# Editing a nanobody against a DUF2312 domain-containing protein

The target is a DUF2312 domain-containing protein from Hyphomicrobiales.

Target sequence: MDKTTLLTLFTEARRRAEAGDLDIMAQYEIIRELEKQGLPSEKARAILARLIEAQDIDLAEMERLLDVMDQG

Starting nanobody, numbered sequentially along the chain: QVQLAESGGGLVQPGGSLRLSCSASGGISMFYTMGWYRQAPGKQRELVASIFKYGGGETNYADSVKGRFTISRDNVEKRVYLEMNNLKPEDTAVYYCNAQRPSAEYWGQGTQVTVSS

Predicted starting complex, target first:
Amino acid sequence: MDKTTLLTLFTEARRRAEAGDLDIMAQYEIIRELEKQGLPSEKARAILARLIEAQDIDLAEMERLLDVMDQG
Amino acid sequence: QVQLAESGGGLVQPGGSLRLSCSASGGISMFYTMGWYRQAPGKQRELVASIFKYGGGETNYADSVKGRFTISRDNVEKRVYLEMNNLKPEDTAVYYCNAQRPSAEYWGQGTQVTVSS
Repeated sequence: MDKTTLLTLFTEARRRAEAGDLDIMAQYEIIRELEKQGLPSEKARAILARLIEAQDIDLAEMERLLDVMDQG
Repeated sequence: QVQLAESGGGLVQPGGSLRLSCSASGGISMFYTMGWYRQAPGKQRELVASIFKYGGGETNYADSVKGRFTISRDNVEKRVYLEMNNLKPEDTAVYYCNAQRPSAEYWGQGTQVTVSS
């Protein structure tokens, strides 16, 4: 895979990771409001966990792509 | 590769204060939890304090340091700090910065803190 393609993939993963921060922050605020009101938050925390794991996939992909580009 | 760098360790008298600092190559924004562990000679490494990235920075402290140590995260300076007050000889250890995301964990090389007369 040439370096132009690798850089494109890296940039797209970075964009998804950056967008993920907004989703995680919004989900955390939902959780804080539920818990402030004494309402169940387990489902909302499960969603938060999935958002965090999804962003981690993008962060790990960025790291791998940087390693590949440095070897080429 | 991510590299963590600690600073601020040293020799201090009992009752004194130190401020540890940790930075990461590329910044700290990728880590969900950052914190400090310590290891004294002949002992296992133990959590001292940790801080979560979101929600205003939820913190967790070892019982032995509650009320004396404060962890904080500065997104502008891209650093995590440990303010250590009222230091005791029992706090003598190598302090390690730790940073985590679900699929990766990173450690600093450690900074020595020695509390002695």

Nothing here has been measured; all structures and effects on binding are a model's predictions.

Trial 1. Following Tyr32→Phe + Lys53→Asn + Glu58→Asp, the binder is predicted to bind far more weakly than the starting design. The variant has no reliable bound structure, so only the old contacts offer clues. Binder Tyr32 hydrogen-bonds to target Gln55 and the Ile52 backbone, and binder Lys53 forms a salt bridge with target Asp21. Removing both the hydroxyl and the charge plausibly undoes these links, though no edit is isolated.

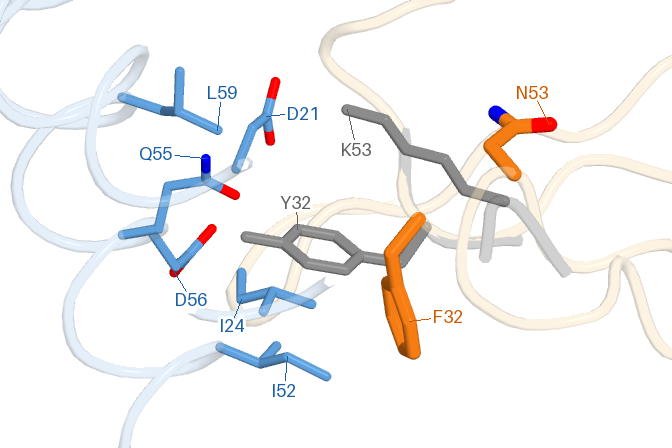
Tyr32→Phe + Lys53→Asn overlaid on the earlier pose, with old side chains gray, new ones orange, and target residues, including Asp21, Ile52 and Gln55, blue. Dashes in these pictures mark polar contacts in a single prediction; the text follows the consensus of the predictions, so the two can differ.

Trial 2. The predicted outcome of Phe52→Tyr + Gly55→Gln + Arg101→Tyr is a large loss of binding. In the starting design, binder Phe52 rests against target Tyr28, while binder Arg101 forms salt bridges with target Asp56 and Glu63. The variant cannot be placed with confidence. A neutral tyrosine cannot replace those salt bridges, which is a plausible cause, but the two CDR2 edits may also contribute.

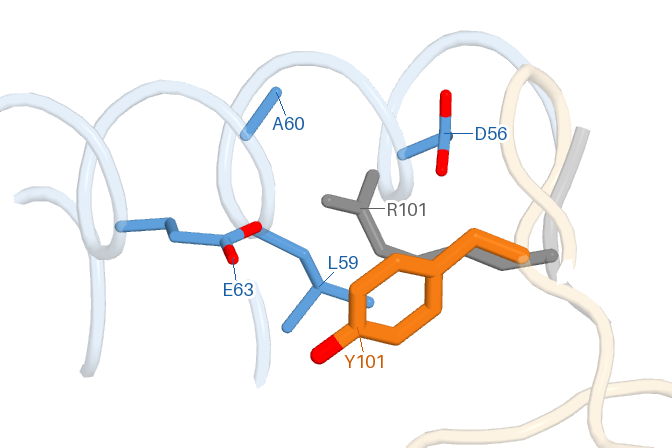
Arg101→Tyr overlaid on the earlier pose, beside target Asp56, Leu59, Ala60 and Glu63.

Trial 3. Tyr54→Met + Pro102→Asn + Ser103→Arg gives what is expected to be a far worse binder, with an uncertain position on the target. Beforehand, binder Tyr54 hydrogen-bonds to target Asp21 and lies against Ile24, Met25 and Tyr28, while binder Pro102 and Ser103 meet target Asp56. Methionine lacks both ring and hydroxyl, and replacing proline may loosen CDR3.

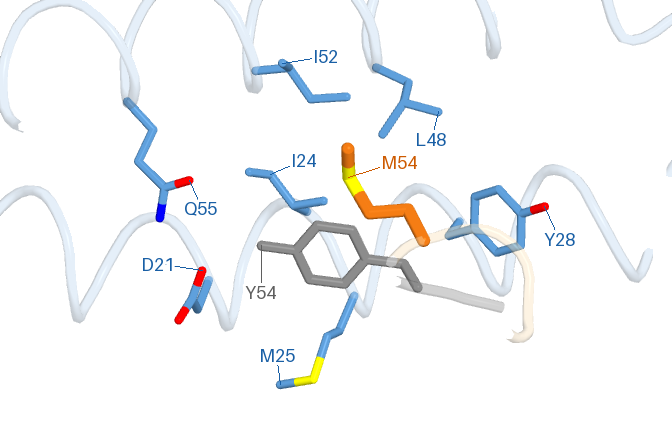
Tyr54→Met overlaid on the earlier pose, among target Asp21, Ile24, Met25 and Tyr28.

Trial 4. Following Gly56→Asp, the binder is predicted to bind about as strongly as before. The glycine in CDR2 only grazes target Arg32, whereas aspartate forms a salt bridge with it, and binder Tyr54 gains a hydrogen bond to target Gln55. The new ion pair may only repay the cost of stripping water from its charges. The edit is not kept.

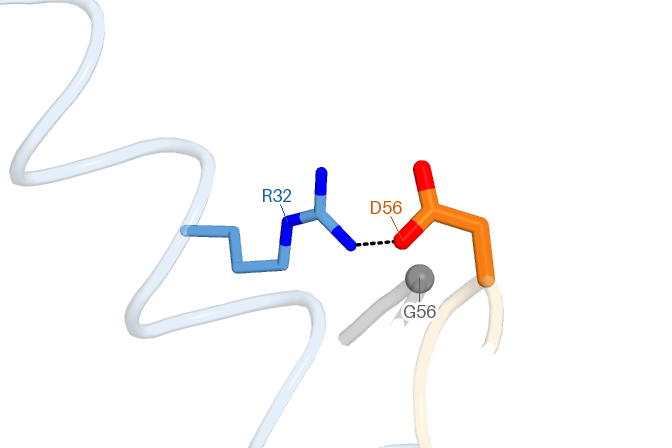
Gly56→Asp beside target Arg32.

Trial 5. The computed outcome of Ser103→Arg is no real change in binding. Binder Ser103 hydrogen-bonds to target Asp56 through both backbone and side chain. Arginine instead lies against that aspartate and forms salt bridges with it and with target Glu53, apparently an even trade. The edit is set aside, but it suggests that this arginine alone does not explain trial 3.

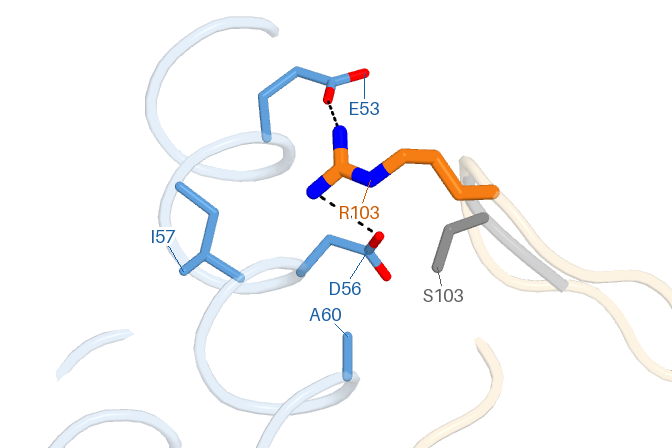
Ser103→Arg near target Glu53, Asp56, Ile57 and Ala60.

Trial 6. For Tyr32→Gln + Tyr54→Phe + Arg101→Gly, the prediction is a much worse binder with no dependable bound structure. All three loops give something up: CDR1 the ring against target Ile52, CDR2 the hydroxyl that reaches target Asp21, and CDR3 the charge between target Asp56 and Glu63. Their shares of the loss cannot be separated.

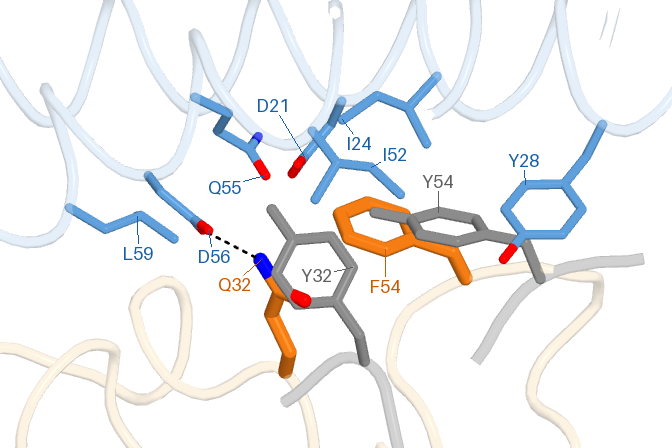
Tyr32→Gln + Tyr54→Phe near target Asp21, Tyr28, Ile52 and Gln55.

Trial 7. Following Tyr54→Asn + Ser103→Gly + Tyr106→His, modelled binding is far weaker. The three original binder residues hydrogen-bond to target Asp21, Asp56 and Glu63, respectively. Asparagine and histidine can donate hydrogen bonds but may be too short here, and glycine has no side chain to offer. The new contacts are too uncertain to check this reading.

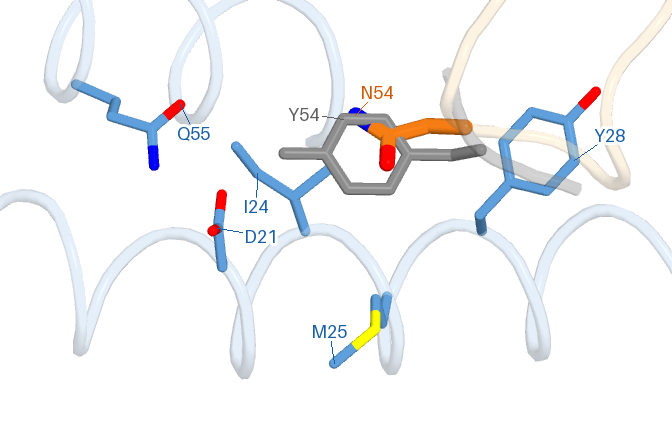
Tyr54→Asn overlaid on the earlier pose, near target Asp21, Ile24, Met25 and Tyr28.

Trial 8. The predicted outcome of Tyr32→His is a large gain in binding. Histidine keeps the packing against target Ile52 and the hydrogen bond to target Gln55, but gives up the bond to the Ile52 backbone. Elsewhere, binder Phe52 now reaches target Ile52, and binder Tyr54 bonds to target Gln55, as it does without benefit in trial 4. The smaller ring may let CDR1 and CDR2 settle more snugly against the helices. This design becomes the running best.

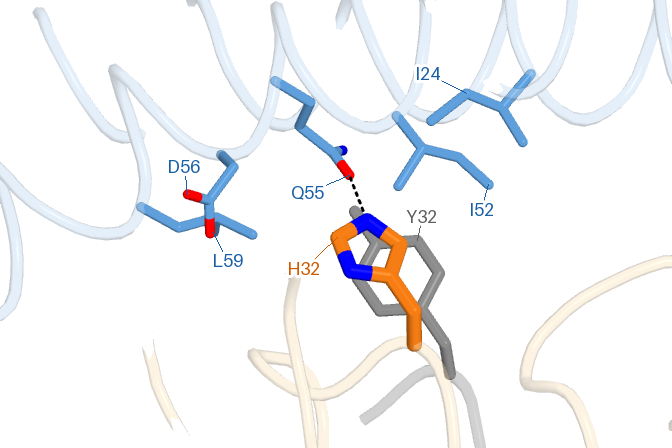
Tyr32→His among target Ile24, Ile52, Gln55, Asp56 and Leu59.

Trial 9. Gly55→Asn + Pro102→Val + Ser103→Lys is expected to make a worse binder than the running best. Binder Asn55 hydrogen-bonds to target Arg32, as the glycine backbone does in the running best, and adds packing against target Tyr28. However, valine loses proline's contact with target Asp56, and lysine loses both of serine's hydrogen bonds to it. Binder His32 and Phe52 also leave target Ile52. These losses seem to outweigh new packing at target Met62 and Glu63.

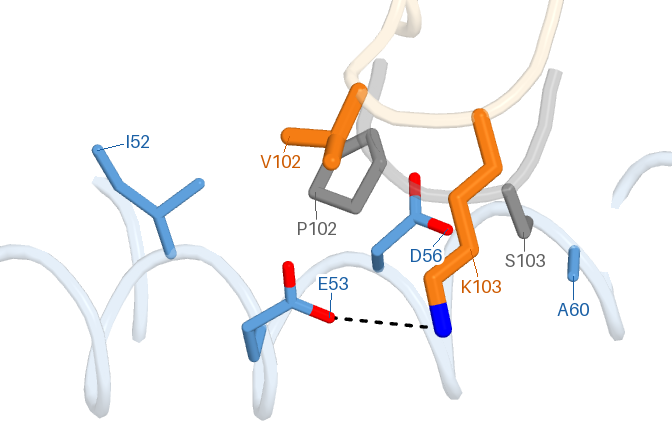
Pro102→Val + Ser103→Lys beside target Ile52, Glu53, Asp56 and Ala60.

Trial 10. Following Glu58→Asp, the binder is predicted to hold the target about as strongly as before. In the running best, binder Glu58 hydrogen-bonds to target Tyr28. Aspartate, one methylene shorter, preserves the bond and adds packing against the same tyrosine. Either acid appears to serve, and the edit is not adopted here.

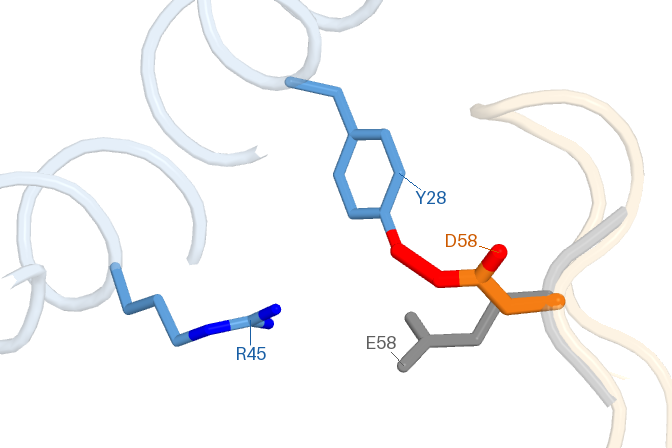
Glu58→Asp with target Tyr28 and Arg45.

Trial 11. The modelled outcome of Lys53→Asn + Glu58→Tyr + Arg101→Trp is a large loss of binding, and no trustworthy complex emerges. The binder gives up the two positive charges that pair with target Asp21, Asp56 and Glu63, while taking on two bulky rings. A poorer match to this acidic surface is a reasonable inference, though crowding could also matter.

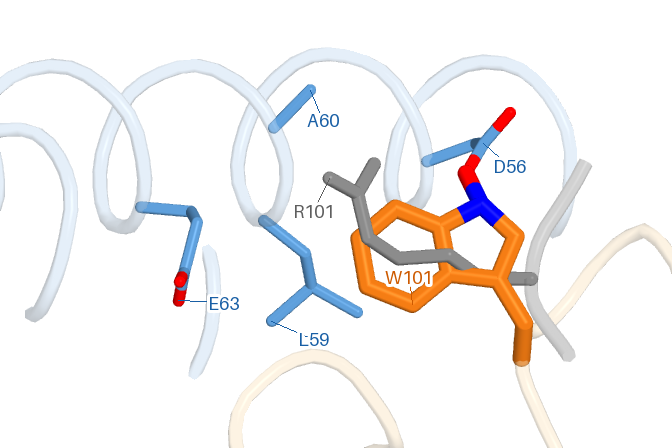
Arg101→Trp near target Asp56, Leu59, Ala60 and Glu63.

Trial 12. For Tyr54→Val + Arg101→Met + Pro102→Ala, the prediction is a far worse binder whose placement is unresolved. Valine cannot reproduce the tyrosine's hydrogen bonds to target Asp21 and Gln55. Methionine might mimic arginine's packing against target Leu59, but it has no charge, and alanine lacks proline's rigidity. Nonpolar character alone seems insufficient for this set of positions.

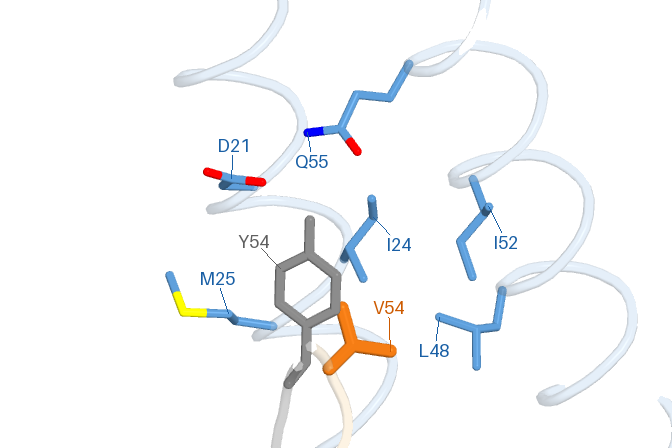
Tyr54→Val overlaid on the earlier pose, among target Asp21, Ile24, Met25 and Gln55.

Trial 13. Following Met30→Leu + Glu58→Asp + Gln100→Arg, the binder is predicted to bind far more strongly. In CDR1, methionine's contact with target Leu59 gives way to leucine's with target Met62. Binder Val2 and Tyr106 gain packing against target Glu63, and binder Arg101 against target Asp56. Binder Asp58 repeats the contacts that are neutral in trial 10, and position 100 has no stable contact before or after. Leucine may improve the fit, or the added positive charge may suit the acidic target from a distance; neither is tested alone. All three edits enter the running best.

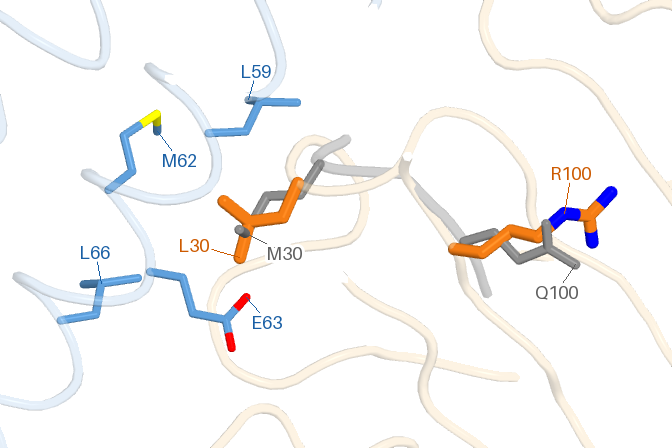
Met30→Leu + Gln100→Arg with target Leu59, Met62, Glu63 and Leu66.

Trial 14. The computed outcome of Tyr106→Arg is no real change in binding. Binder Tyr106 both hydrogen-bonds to target Glu63 and leans against it. Arginine substitutes a salt bridge, and the backbone of binder Val2 gains a hydrogen bond to the same glutamate. The two arrangements appear roughly equivalent, and the running best keeps its tyrosine.

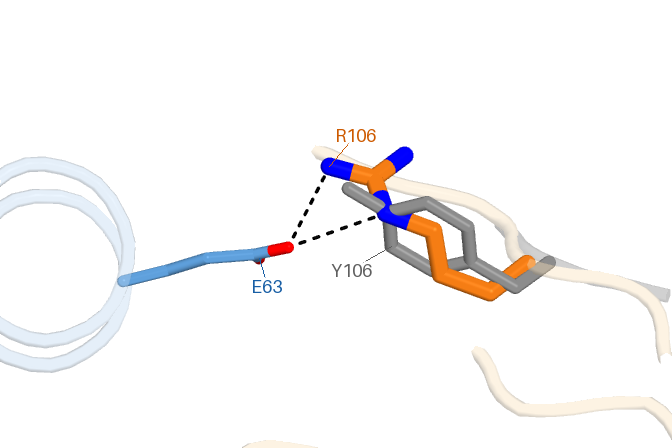
Tyr106→Arg beside target Glu63.

Trial 15. Leu30→His + Asp58→Gln + Tyr106→Lys is expected to be a roughly neutral change. Binder His30 trades contact with target Met62 for packing against Leu59 and hydrogen bonds to Asp21 and Gln55. Binder Gln58 retains both interactions with target Tyr28, but binder Lys106 finds no lasting partner. The binder's first two residues lose contacts, while its Ile28 gains target Phe10, Met62 and Glu63. Gains and losses may cancel, and none of the edits is carried forward.

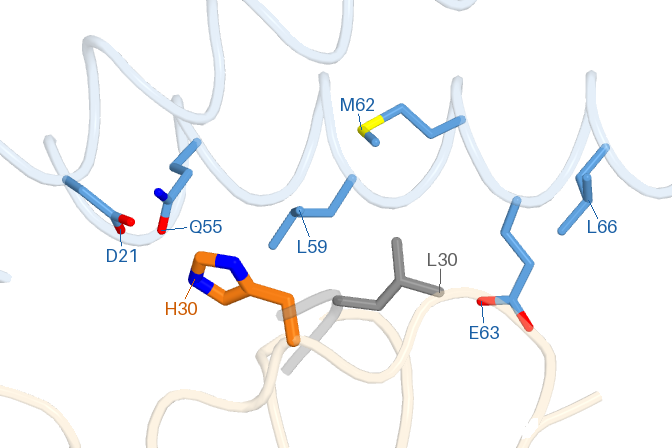
Leu30→His among target Asp21, Gln55, Leu59 and Met62.

Trial 16. Following His32→Tyr, which restores the starting residue, predicted binding is far weaker. Tyrosine keeps the hydrogen bond to target Gln55 and packs more widely than histidine, against target Ile52, Gln55 and Leu59, so its own contacts do not explain the loss. Binder Phe52, however, parts from target Ile52, mirroring trial 8. The larger ring may hold neighbouring residues away from the target. Histidine stays.

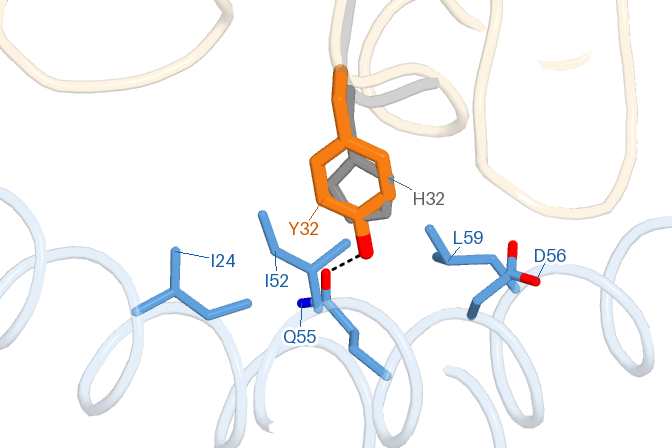
His32→Tyr among target Ile24, Ile52, Gln55, Asp56 and Leu59.

Trial 17. The predicted outcome of Leu30→Asp is a large loss of binding. Binder Leu30 rests against target Met62, whereas the variant has no credible bound arrangement. Aspartate would bring a negative charge to a largely nonpolar patch near target Glu63. Because polar histidine is tolerated alongside other edits in trial 15, the charge is a likelier cause than polarity itself. Leucine stays.

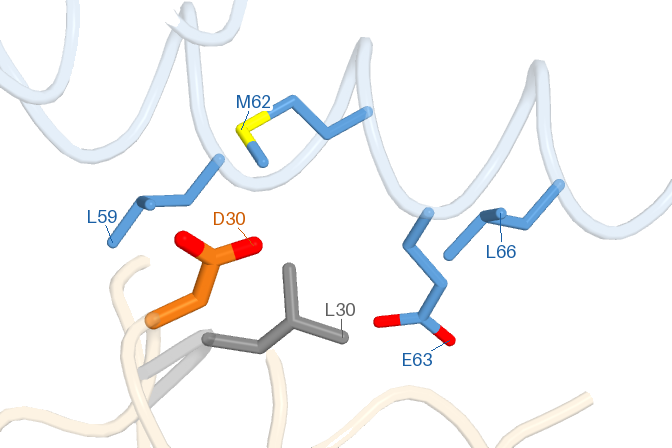
Leu30→Asp overlaid on the earlier pose, near target Leu59, Met62, Glu63 and Leu66.

The best design overall comes from trial 13. It carries Met30→Leu + Tyr32→His + Glu58→Asp + Gln100→Arg and is predicted to bind far more strongly than the starting design, with a confidently modelled interface.

Final sequence: QVQLAESGGGLVQPGGSLRLSCSASGGISLFHTMGWYRQAPGKQRELVASIFKYGGGDTNYADSVKGRFTISRDNVEKRVYLEMNNLKPEDTAVYYCNARRPSAEYWGQGTQVTVSS

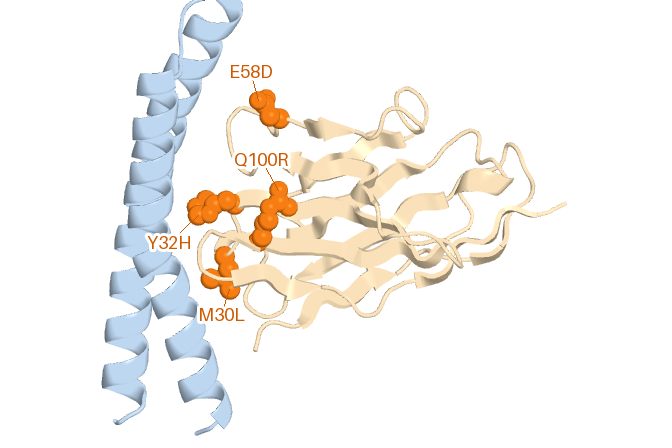
The final complex, with the target pale blue, the binder pale orange and the side chains that differ from the start as orange spheres.

The predictions favor a binder that meets the acidic residues on the target's helices with positive charges and hydrogen-bond donors, while fitting closely against the nonpolar residues between them. The clearest preferences are in CDR1. At binder position 32, facing target Ile52 and Gln55, histidine outperforms tyrosine in two backgrounds. At binder position 30, leucine against target Met62 is strongly preferred to aspartate.

The modelled interface also rests on binder Lys53 and Tyr54 at target Asp21, binder Phe52 against target Tyr28 and Ile52, binder Pro102 against target Ile52 and Asp56, and binder Arg101 between target Asp56 and Glu63. The predictions favor keeping these charges, aromatic rings and the proline, although each is changed only in combination with other edits. There is more latitude at binder position 58 (glutamate or aspartate), 103 (serine or arginine) and 106 (tyrosine or arginine), and new salt bridges from 56, 103 or 106 bring no predicted gain. What the predictions disfavor is a negative charge at binder position 30, the larger ring at 32, and combined edits that remove Lys53, Tyr54, Arg101 or Pro102.